# Nanobody variants against a Methylocystaceae carrier domain

The target is a carrier domain-containing protein from Methylocystaceae, possibly just one domain of it.

Target sequence: MIETICSAIEDKGHLSVASLALDADLYAAGLSPFAAIQVMLELERRLDVEFPKSMLNRRSMATIGMIASLLGALQADAGRLQAA

Its site combines helical residues, including P33, F34, I37, Q38, L41 and K53, with loop residues such as E50, F51, P52 and L56.

Starting nanobody: EVQLVESGGGLVQPGGSLTLSCAASGSIFRIDMMAWYRQAPGKKRELVAGITDDGSMNYMDSVKGRFTISRDNAKNSVYLQMNSLRAEDTAVYYCTAALVTPERQSLRRYWGQGTLVTVSS

Co-folded model of the target and the binder:
Amino acid sequence: MIETICSAIEDKGHLSVASLALDADLYAAGLSPFAAIQVMLELERRLDVEFPKSMLNRRSMATIGMIASLLGALQADAGRLQAA
Amino acid sequence: EVQLVESGGGLVQPGGSLTLSCAASGSIFRIDMMAWYRQAPGKKRELVAGITDDGSMNYMDSVKGRFTISRDNAKNSVYLQMNSLRAEDTAVYYCTAALVTPERQSLRRYWGQGTLVTVSS
């Protein structure tokens, strides 16, 4: 999960995150709002998830740790729907 | 169904100008980003310019100072003003948007059909 998030940020966000803490503010580190949308779209593609509108805010993309927590919840919901 | 409708492409001489327009139609809750990509024959599609709902803009290096992206939120439209056009700008230009509809309530990407820009003397 963390590796996928970091790879997407580097590829689409054009921001090196290898040395950033999981709670470091990505926008303060240089992630533009446009790049943040590109990262979200790439994570949807790589992980086969869809971000609900409730997650489409600056706080959802603020840190690697927050992104990981949200994606974990989305994948858990998708797994429950598929298992049913 | 959401559709992106592009217009403004055509034939122009080097040094000339064109304005591309793209309107998103359908039932839309919010548009988070709109952008222009282009694809020349035999080349990969590349980002030209993008704009977010807060007005933040991104341009590829080769178009900075020549192209300007702008957005009209009331019309769900994006525009690309292209000045000082060069032969290398010849491509099919595609509009794209990342948006949410009331029916899906999630972020989805949509693409237009493309509009041809030819820069030739």

All structures and binding effects are computed with a model, not measured. Numbering is sequential along each chain, and residues below belong to the nanobody unless marked as the target's. The starting design is the first running best.

## Mutant 1

Problem: What follows from swapping R to Y at position 104 and Q to I at position 105, in CDR3?

Solution: The mutant is predicted to bind far worse. R104 originally forms a salt bridge with target E50, and Q105 bonds backbone to backbone with target K53. The mutant cannot be placed reliably, so the lost charge is only a possible cause.

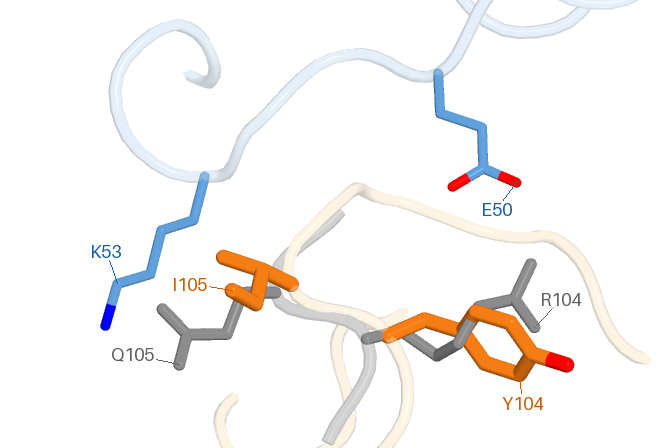
Y104 and I105 overlaid on the earlier pose near target E50 and K53, with old side chains gray, new ones orange and target residues blue. Throughout, dashed lines are the polar contacts of just the one model drawn; only those that persist from model to model count as bonds in the text.

## Mutant 2

Problem: How do S to D at position 56 (CDR2) and S to R at position 106 (CDR3) fare?

Solution: They come out ahead in the prediction and enter the running best. D56 still touches target P33 and adds a hydrogen bond to the target's F34 backbone, a role that suits a carboxylate. R106 keeps packing against target E50, trading a hydrogen bond there for contact with target P52. R30 loses its bond to the target's L56 backbone. Neither swap can be credited alone.

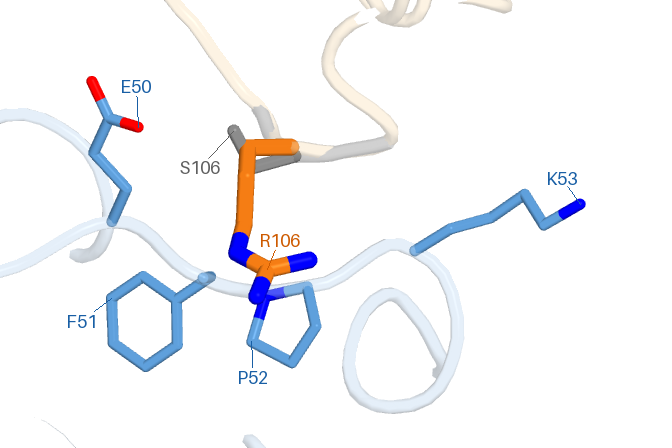
S to R at position 106, beside target E50 and P52.

## Mutant 3

Problem: What does D to S at position 54, in CDR2, do?

Solution: Predicted binding is about the same, and the swap is not kept. Neither side chain touches the target consistently, which probably explains the indifference, although T52 loses contact with target P33.

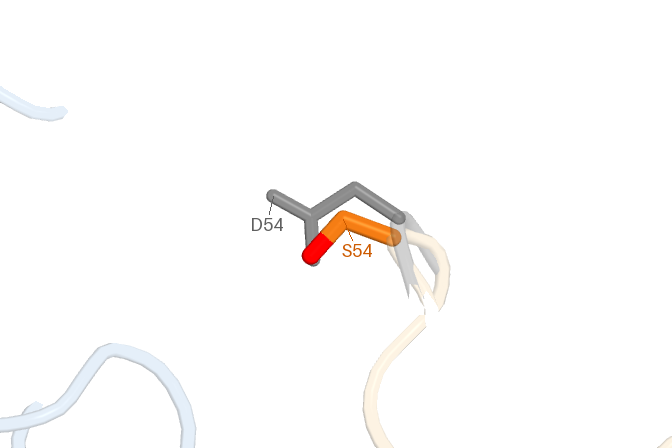
D to S at position 54, with no target residue close enough to draw.

## Mutant 4

Problem: How does the complex respond to A to K at position 35, in CDR1?

Solution: The swap is predicted to destabilize it greatly. A35 lies against target F34, while the mutant has no dependable pose. A long, charged lysine probably fits poorly where a methyl group meets an aromatic ring.

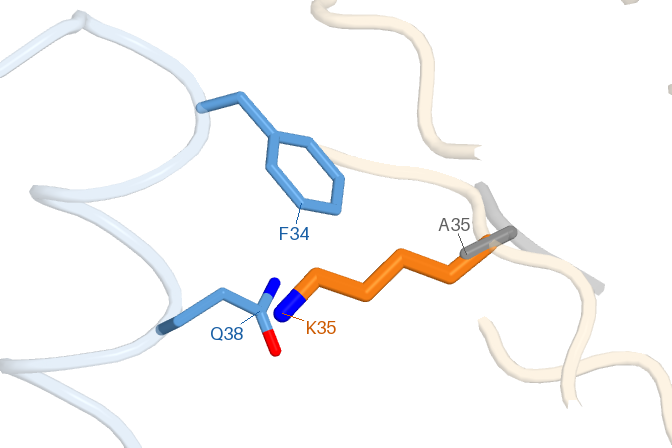
A to K at position 35, overlaid on the earlier pose near target F34 and Q38.

## Mutant 5

Problem: What about T to I at position 52 (CDR2) with R to Y at position 108 (CDR3)?

Solution: This pair falls far behind in the prediction. In the running best, T52 touches target P33, F34 and I37, and R108 forms a salt bridge with target E50. The new contacts are too uncertain to explain the drop.

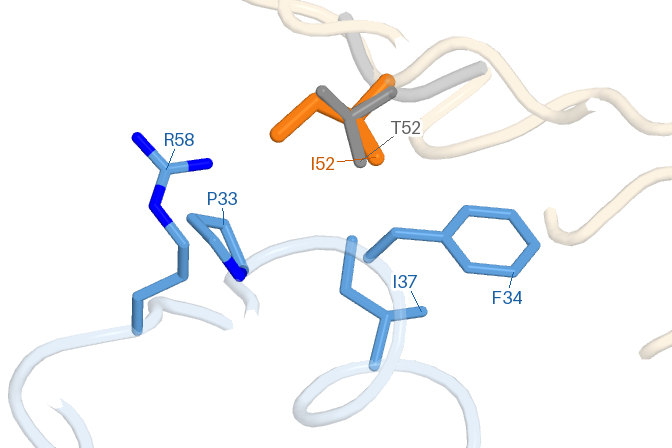
T to I at position 52, near target P33, F34 and I37.

## Mutant 6

Problem: Where do I to W at position 51 (CDR2) and L to Y at position 107 (CDR3) lead?

Solution: The mutant is predicted to bind much worse. I51 only grazes target F34, but L107 nestles against target M40, L41 and L56 and pairs backbones with target F51. No trustworthy pose emerges, and either larger ring might crowd its surroundings.

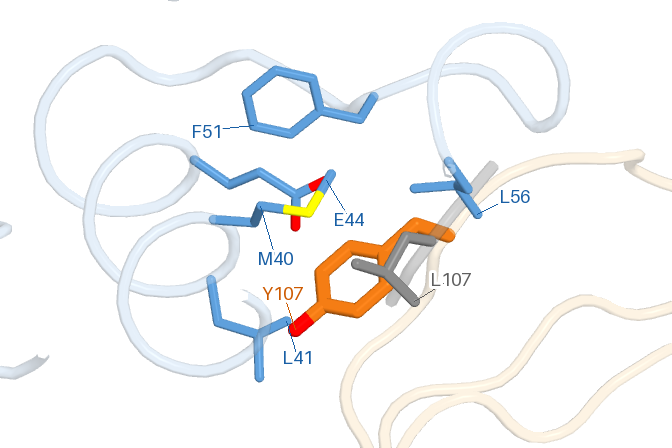
L to Y at position 107, overlaid on the earlier pose near target M40, L41 and L56.

## Mutant 7

Problem: What is the effect of D to L at position 32, in CDR1?

Solution: It is predicted to stabilize the complex and joins the running best. D32 only brushes target I37 and L56, whereas L32 rests against that L56. A nonpolar side chain probably suits this greasy patch better than a charge. Meanwhile, R30 exchanges packing on target L56 for its earlier backbone hydrogen bond, and T52 loses contact with target P33.

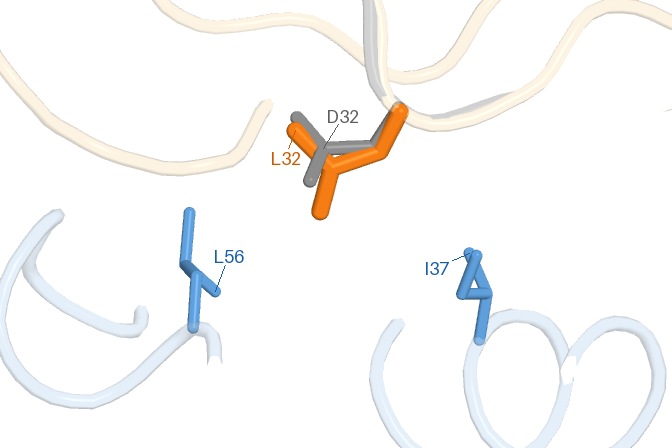
D to L at position 32, beside target I37 and L56.

## Mutant 8

Problem: How does V to D at position 100, in CDR3, compare?

Solution: It comes out far behind in the prediction. V100 makes only glancing contact with target K53 and L56, and the mutant's placement is unresolved. Aspartate may be costly to shield from water here, or may reshape the loop.

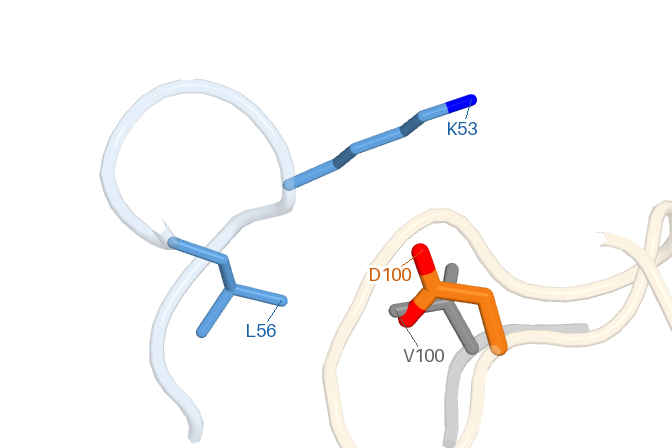
V to D at position 100, near target K53 and L56.

## Mutant 9

Problem: What happens with R to T at position 106 and R to E at position 109, both in CDR3?

Solution: The prediction is roughly level, so the running best stands. T106 retains packing against target E50 and P52, adding a hydrogen bond to the former and contact with target F51. E109 still touches target L41, but replaces a hydrogen bond to target Q38 with a salt bridge to target R45. R108 lets go of target E50, so gains and losses may cancel.

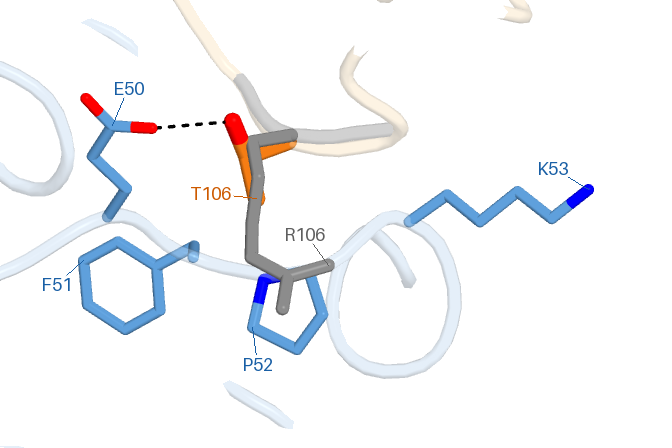
R to T at position 106, beside target E50, F51 and P52.

## Mutant 10

Problem: What if the swaps are R to D at position 106 and R to Y at position 109?

Solution: Much weaker binding is predicted. The arginines contact target E50 and P52, and target Q38 and L41, respectively; their replacements cannot be placed with confidence. D106 might repel target E50, or the rigid tyrosine might fit poorly.

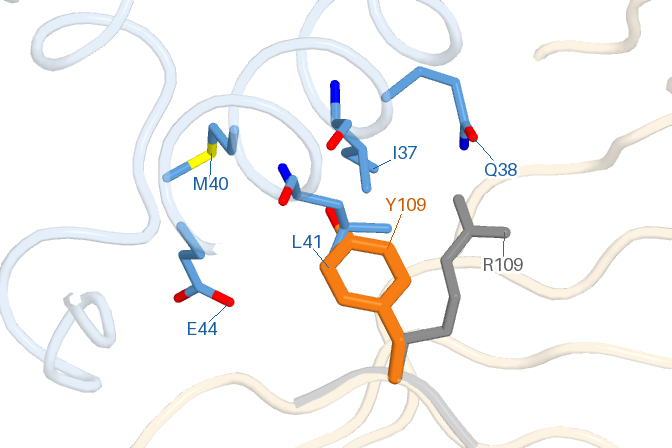
R to Y at position 109, overlaid on the earlier pose near target Q38 and L41.

## Mutant 11

Problem: How does M to F at position 33, in CDR1, fare?

Solution: It is predicted to destabilize the complex severely. M33 lies against target F34 and I37. F33 meets target I37 and L41 instead, and A35 also loses target F34. The stiff ring seems to disturb a fit that flexible methionine allows.

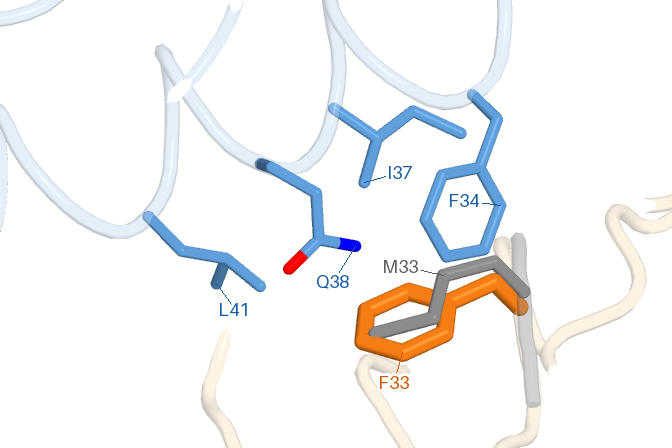
M to F at position 33, near target F34, I37 and L41.

## Mutant 12

Problem: What comes of T to M at position 52 (CDR2) with A to F at position 98 (CDR3)?

Solution: The prediction puts this mutant far behind. T52 sits against target F34 and I37, and A98 against target L41. Both replacements are bulkier, so crowding is plausible, though there is no reliable pose to show it.

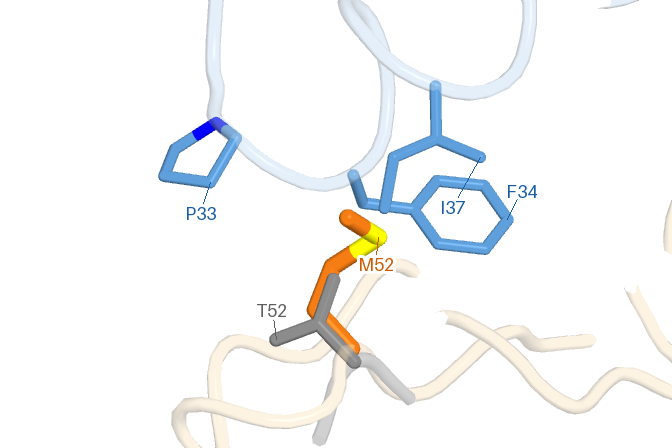
T to M at position 52, overlaid on the earlier pose near target P33, F34 and I37.

## Mutant 13

Problem: What do M to I at position 33 (CDR1) and R to V at position 109 (CDR3) do together?

Solution: The nanobody is predicted to bind far worse, and its placement is uncertain. Branched isoleucine may not follow methionine across target F34 and I37, and valine's side chain cannot replace arginine's hydrogen bond to target Q38. Either could be responsible.

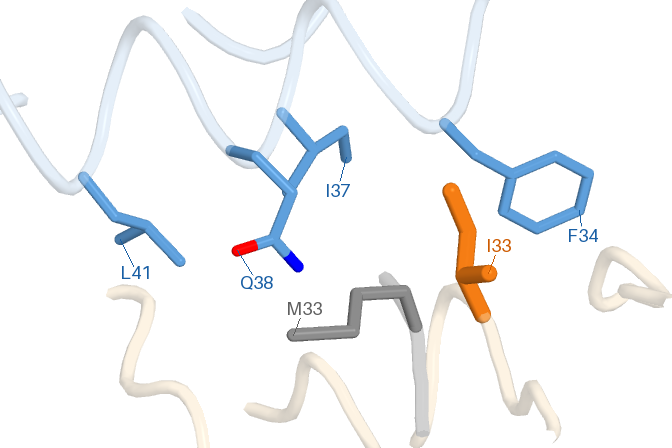
M to I at position 33, near target F34 and I37.

## Mutant 14

Problem: How do L to P at position 107 and R to D at position 108, in CDR3, affect the complex?

Solution: They are predicted to destabilize it sharply, leaving no credible pose. L107 touches target M40, L41, E44 and L56 and bonds to the target's F51 backbone. Proline lacks a backbone NH and may break that pairing, while D108 cannot keep arginine's salt bridge to target E50.

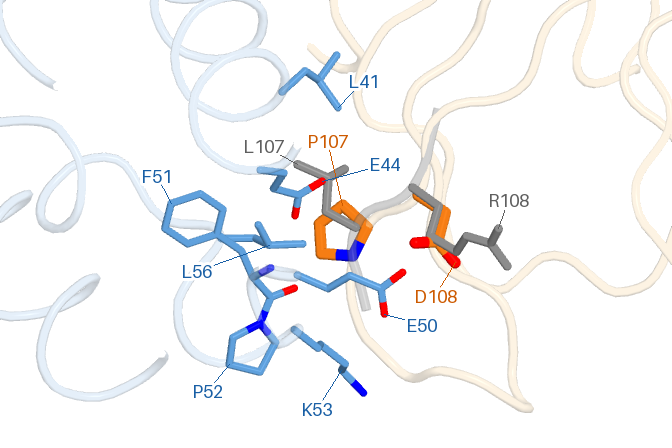
The swaps to P107 and D108, overlaid on the earlier pose near target L41, E50 and F51.

## Mutant 15

Problem: What results from R to E at position 108, in CDR3?

Solution: Predicted binding is essentially unchanged, and R108 stays. Its packing and salt bridge with target E50 give way to two negative charges close together. These contacts do not explain the tie, which suggests this bridge matters little.

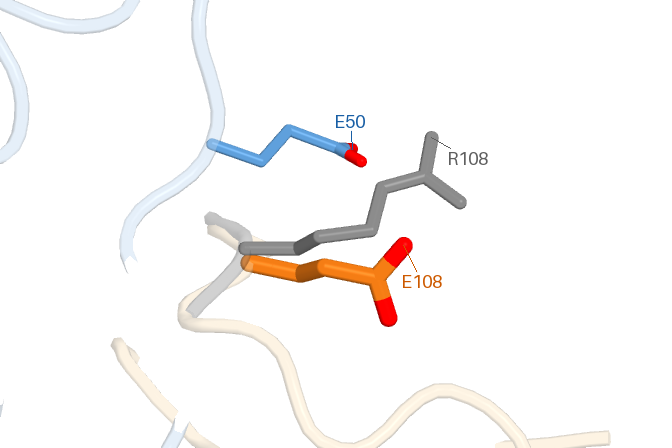
R to E at position 108, beside target E50.

## Mutant 16

Problem: How do R to Y at position 104 and Q to Y at position 105, in CDR3, compare with the running best?

Solution: They trail it widely in the prediction. Y105 keeps the backbone bond to target K53 and adds packing there, but Y104 loses the salt bridge to target E50 and finds no lasting partner. Together with mutant 1, this implicates the swap at 104 without isolating it.

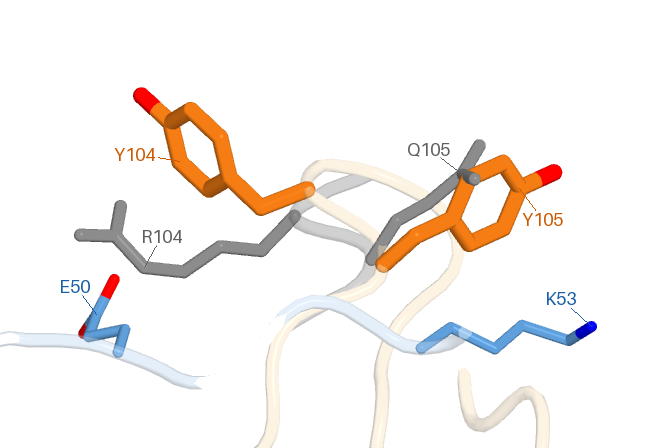
The swaps to Y104 and Y105, near target E50 and K53.

## Mutant 17

Problem: What about N to D at position 58 (CDR2) with R to K at position 106 (CDR3)?

Solution: The mutant is predicted to bind worse. D58 keeps contact with target F34 and gains a hydrogen bond to target S32, while K106 touches target E50 and P52 as arginine does. The cost may lie elsewhere: T52 stops packing against target I37, and R108 against target E50.

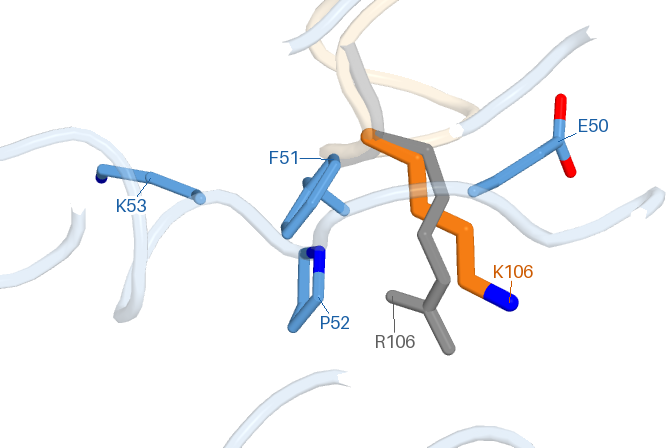
R to K at position 106, beside target E50 and P52.

## Mutant 18

Problem: What does A to E at position 98, in CDR3, do?

Solution: It lands far behind in the prediction. A98 rests against target L41, and the mutant has no convincing pose. Glutamate is probably too large or too polar for this spot.

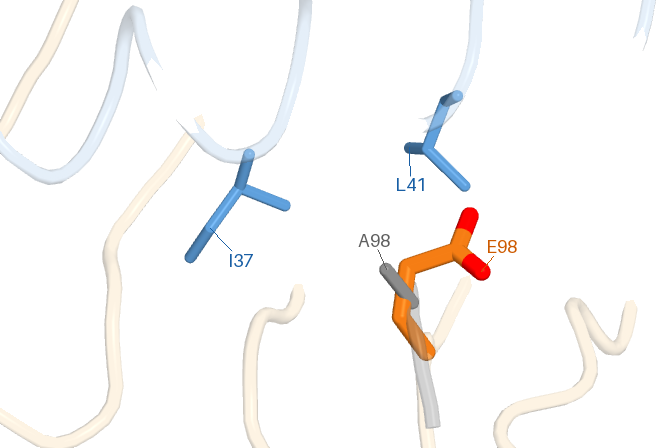
A to E at position 98, near target I37 and L41.

## The overall best

Mutant 7 is the overall best, carrying L32, D56 and R106. It is predicted to bind far better than the start, with moderate confidence in the modelled interface.

Final sequence: EVQLVESGGGLVQPGGSLTLSCAASGSIFRILMMAWYRQAPGKKRELVAGITDDGDMNYMDSVKGRFTISRDNAKNSVYLQMNSLRAEDTAVYYCTAALVTPERQRLRRYWGQGTLVTVSS

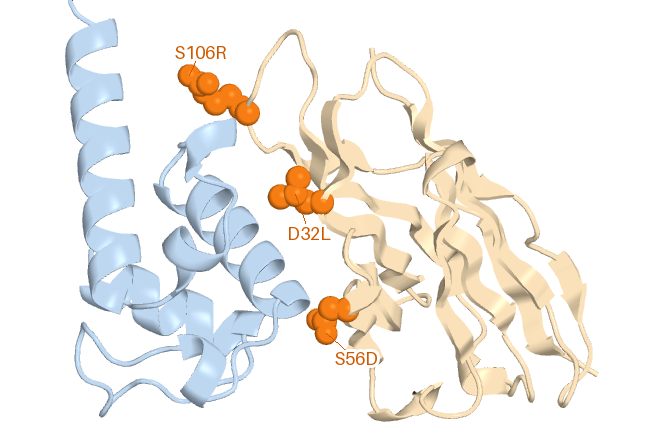
The whole final complex, with the target pale blue, the binder pale orange and side chains that differ from the start as orange spheres.

## What this target wants

The predictions favor close nonpolar packing over target F34, I37, L41 and L56: leucine at binder positions 32 and 107, flexible methionine at 33, and small alanines at 35 and 98. Around this core, they favor CDR3 backbone pairing with target F51 and K53, threonine at 52, arginine at 104 facing target E50, and D56 together with R106. The evidence for positions 52, 56, 104, 106 and 107 comes only from paired swaps.

Binder positions 54 and 108 appear more forgiving, accepting serine and glutamate respectively. The predictions argue against lysine at 35, acids at 98 or 100 and phenylalanine at 33, and, less certainly, against extra bulk at 52 or tyrosine or proline at 107.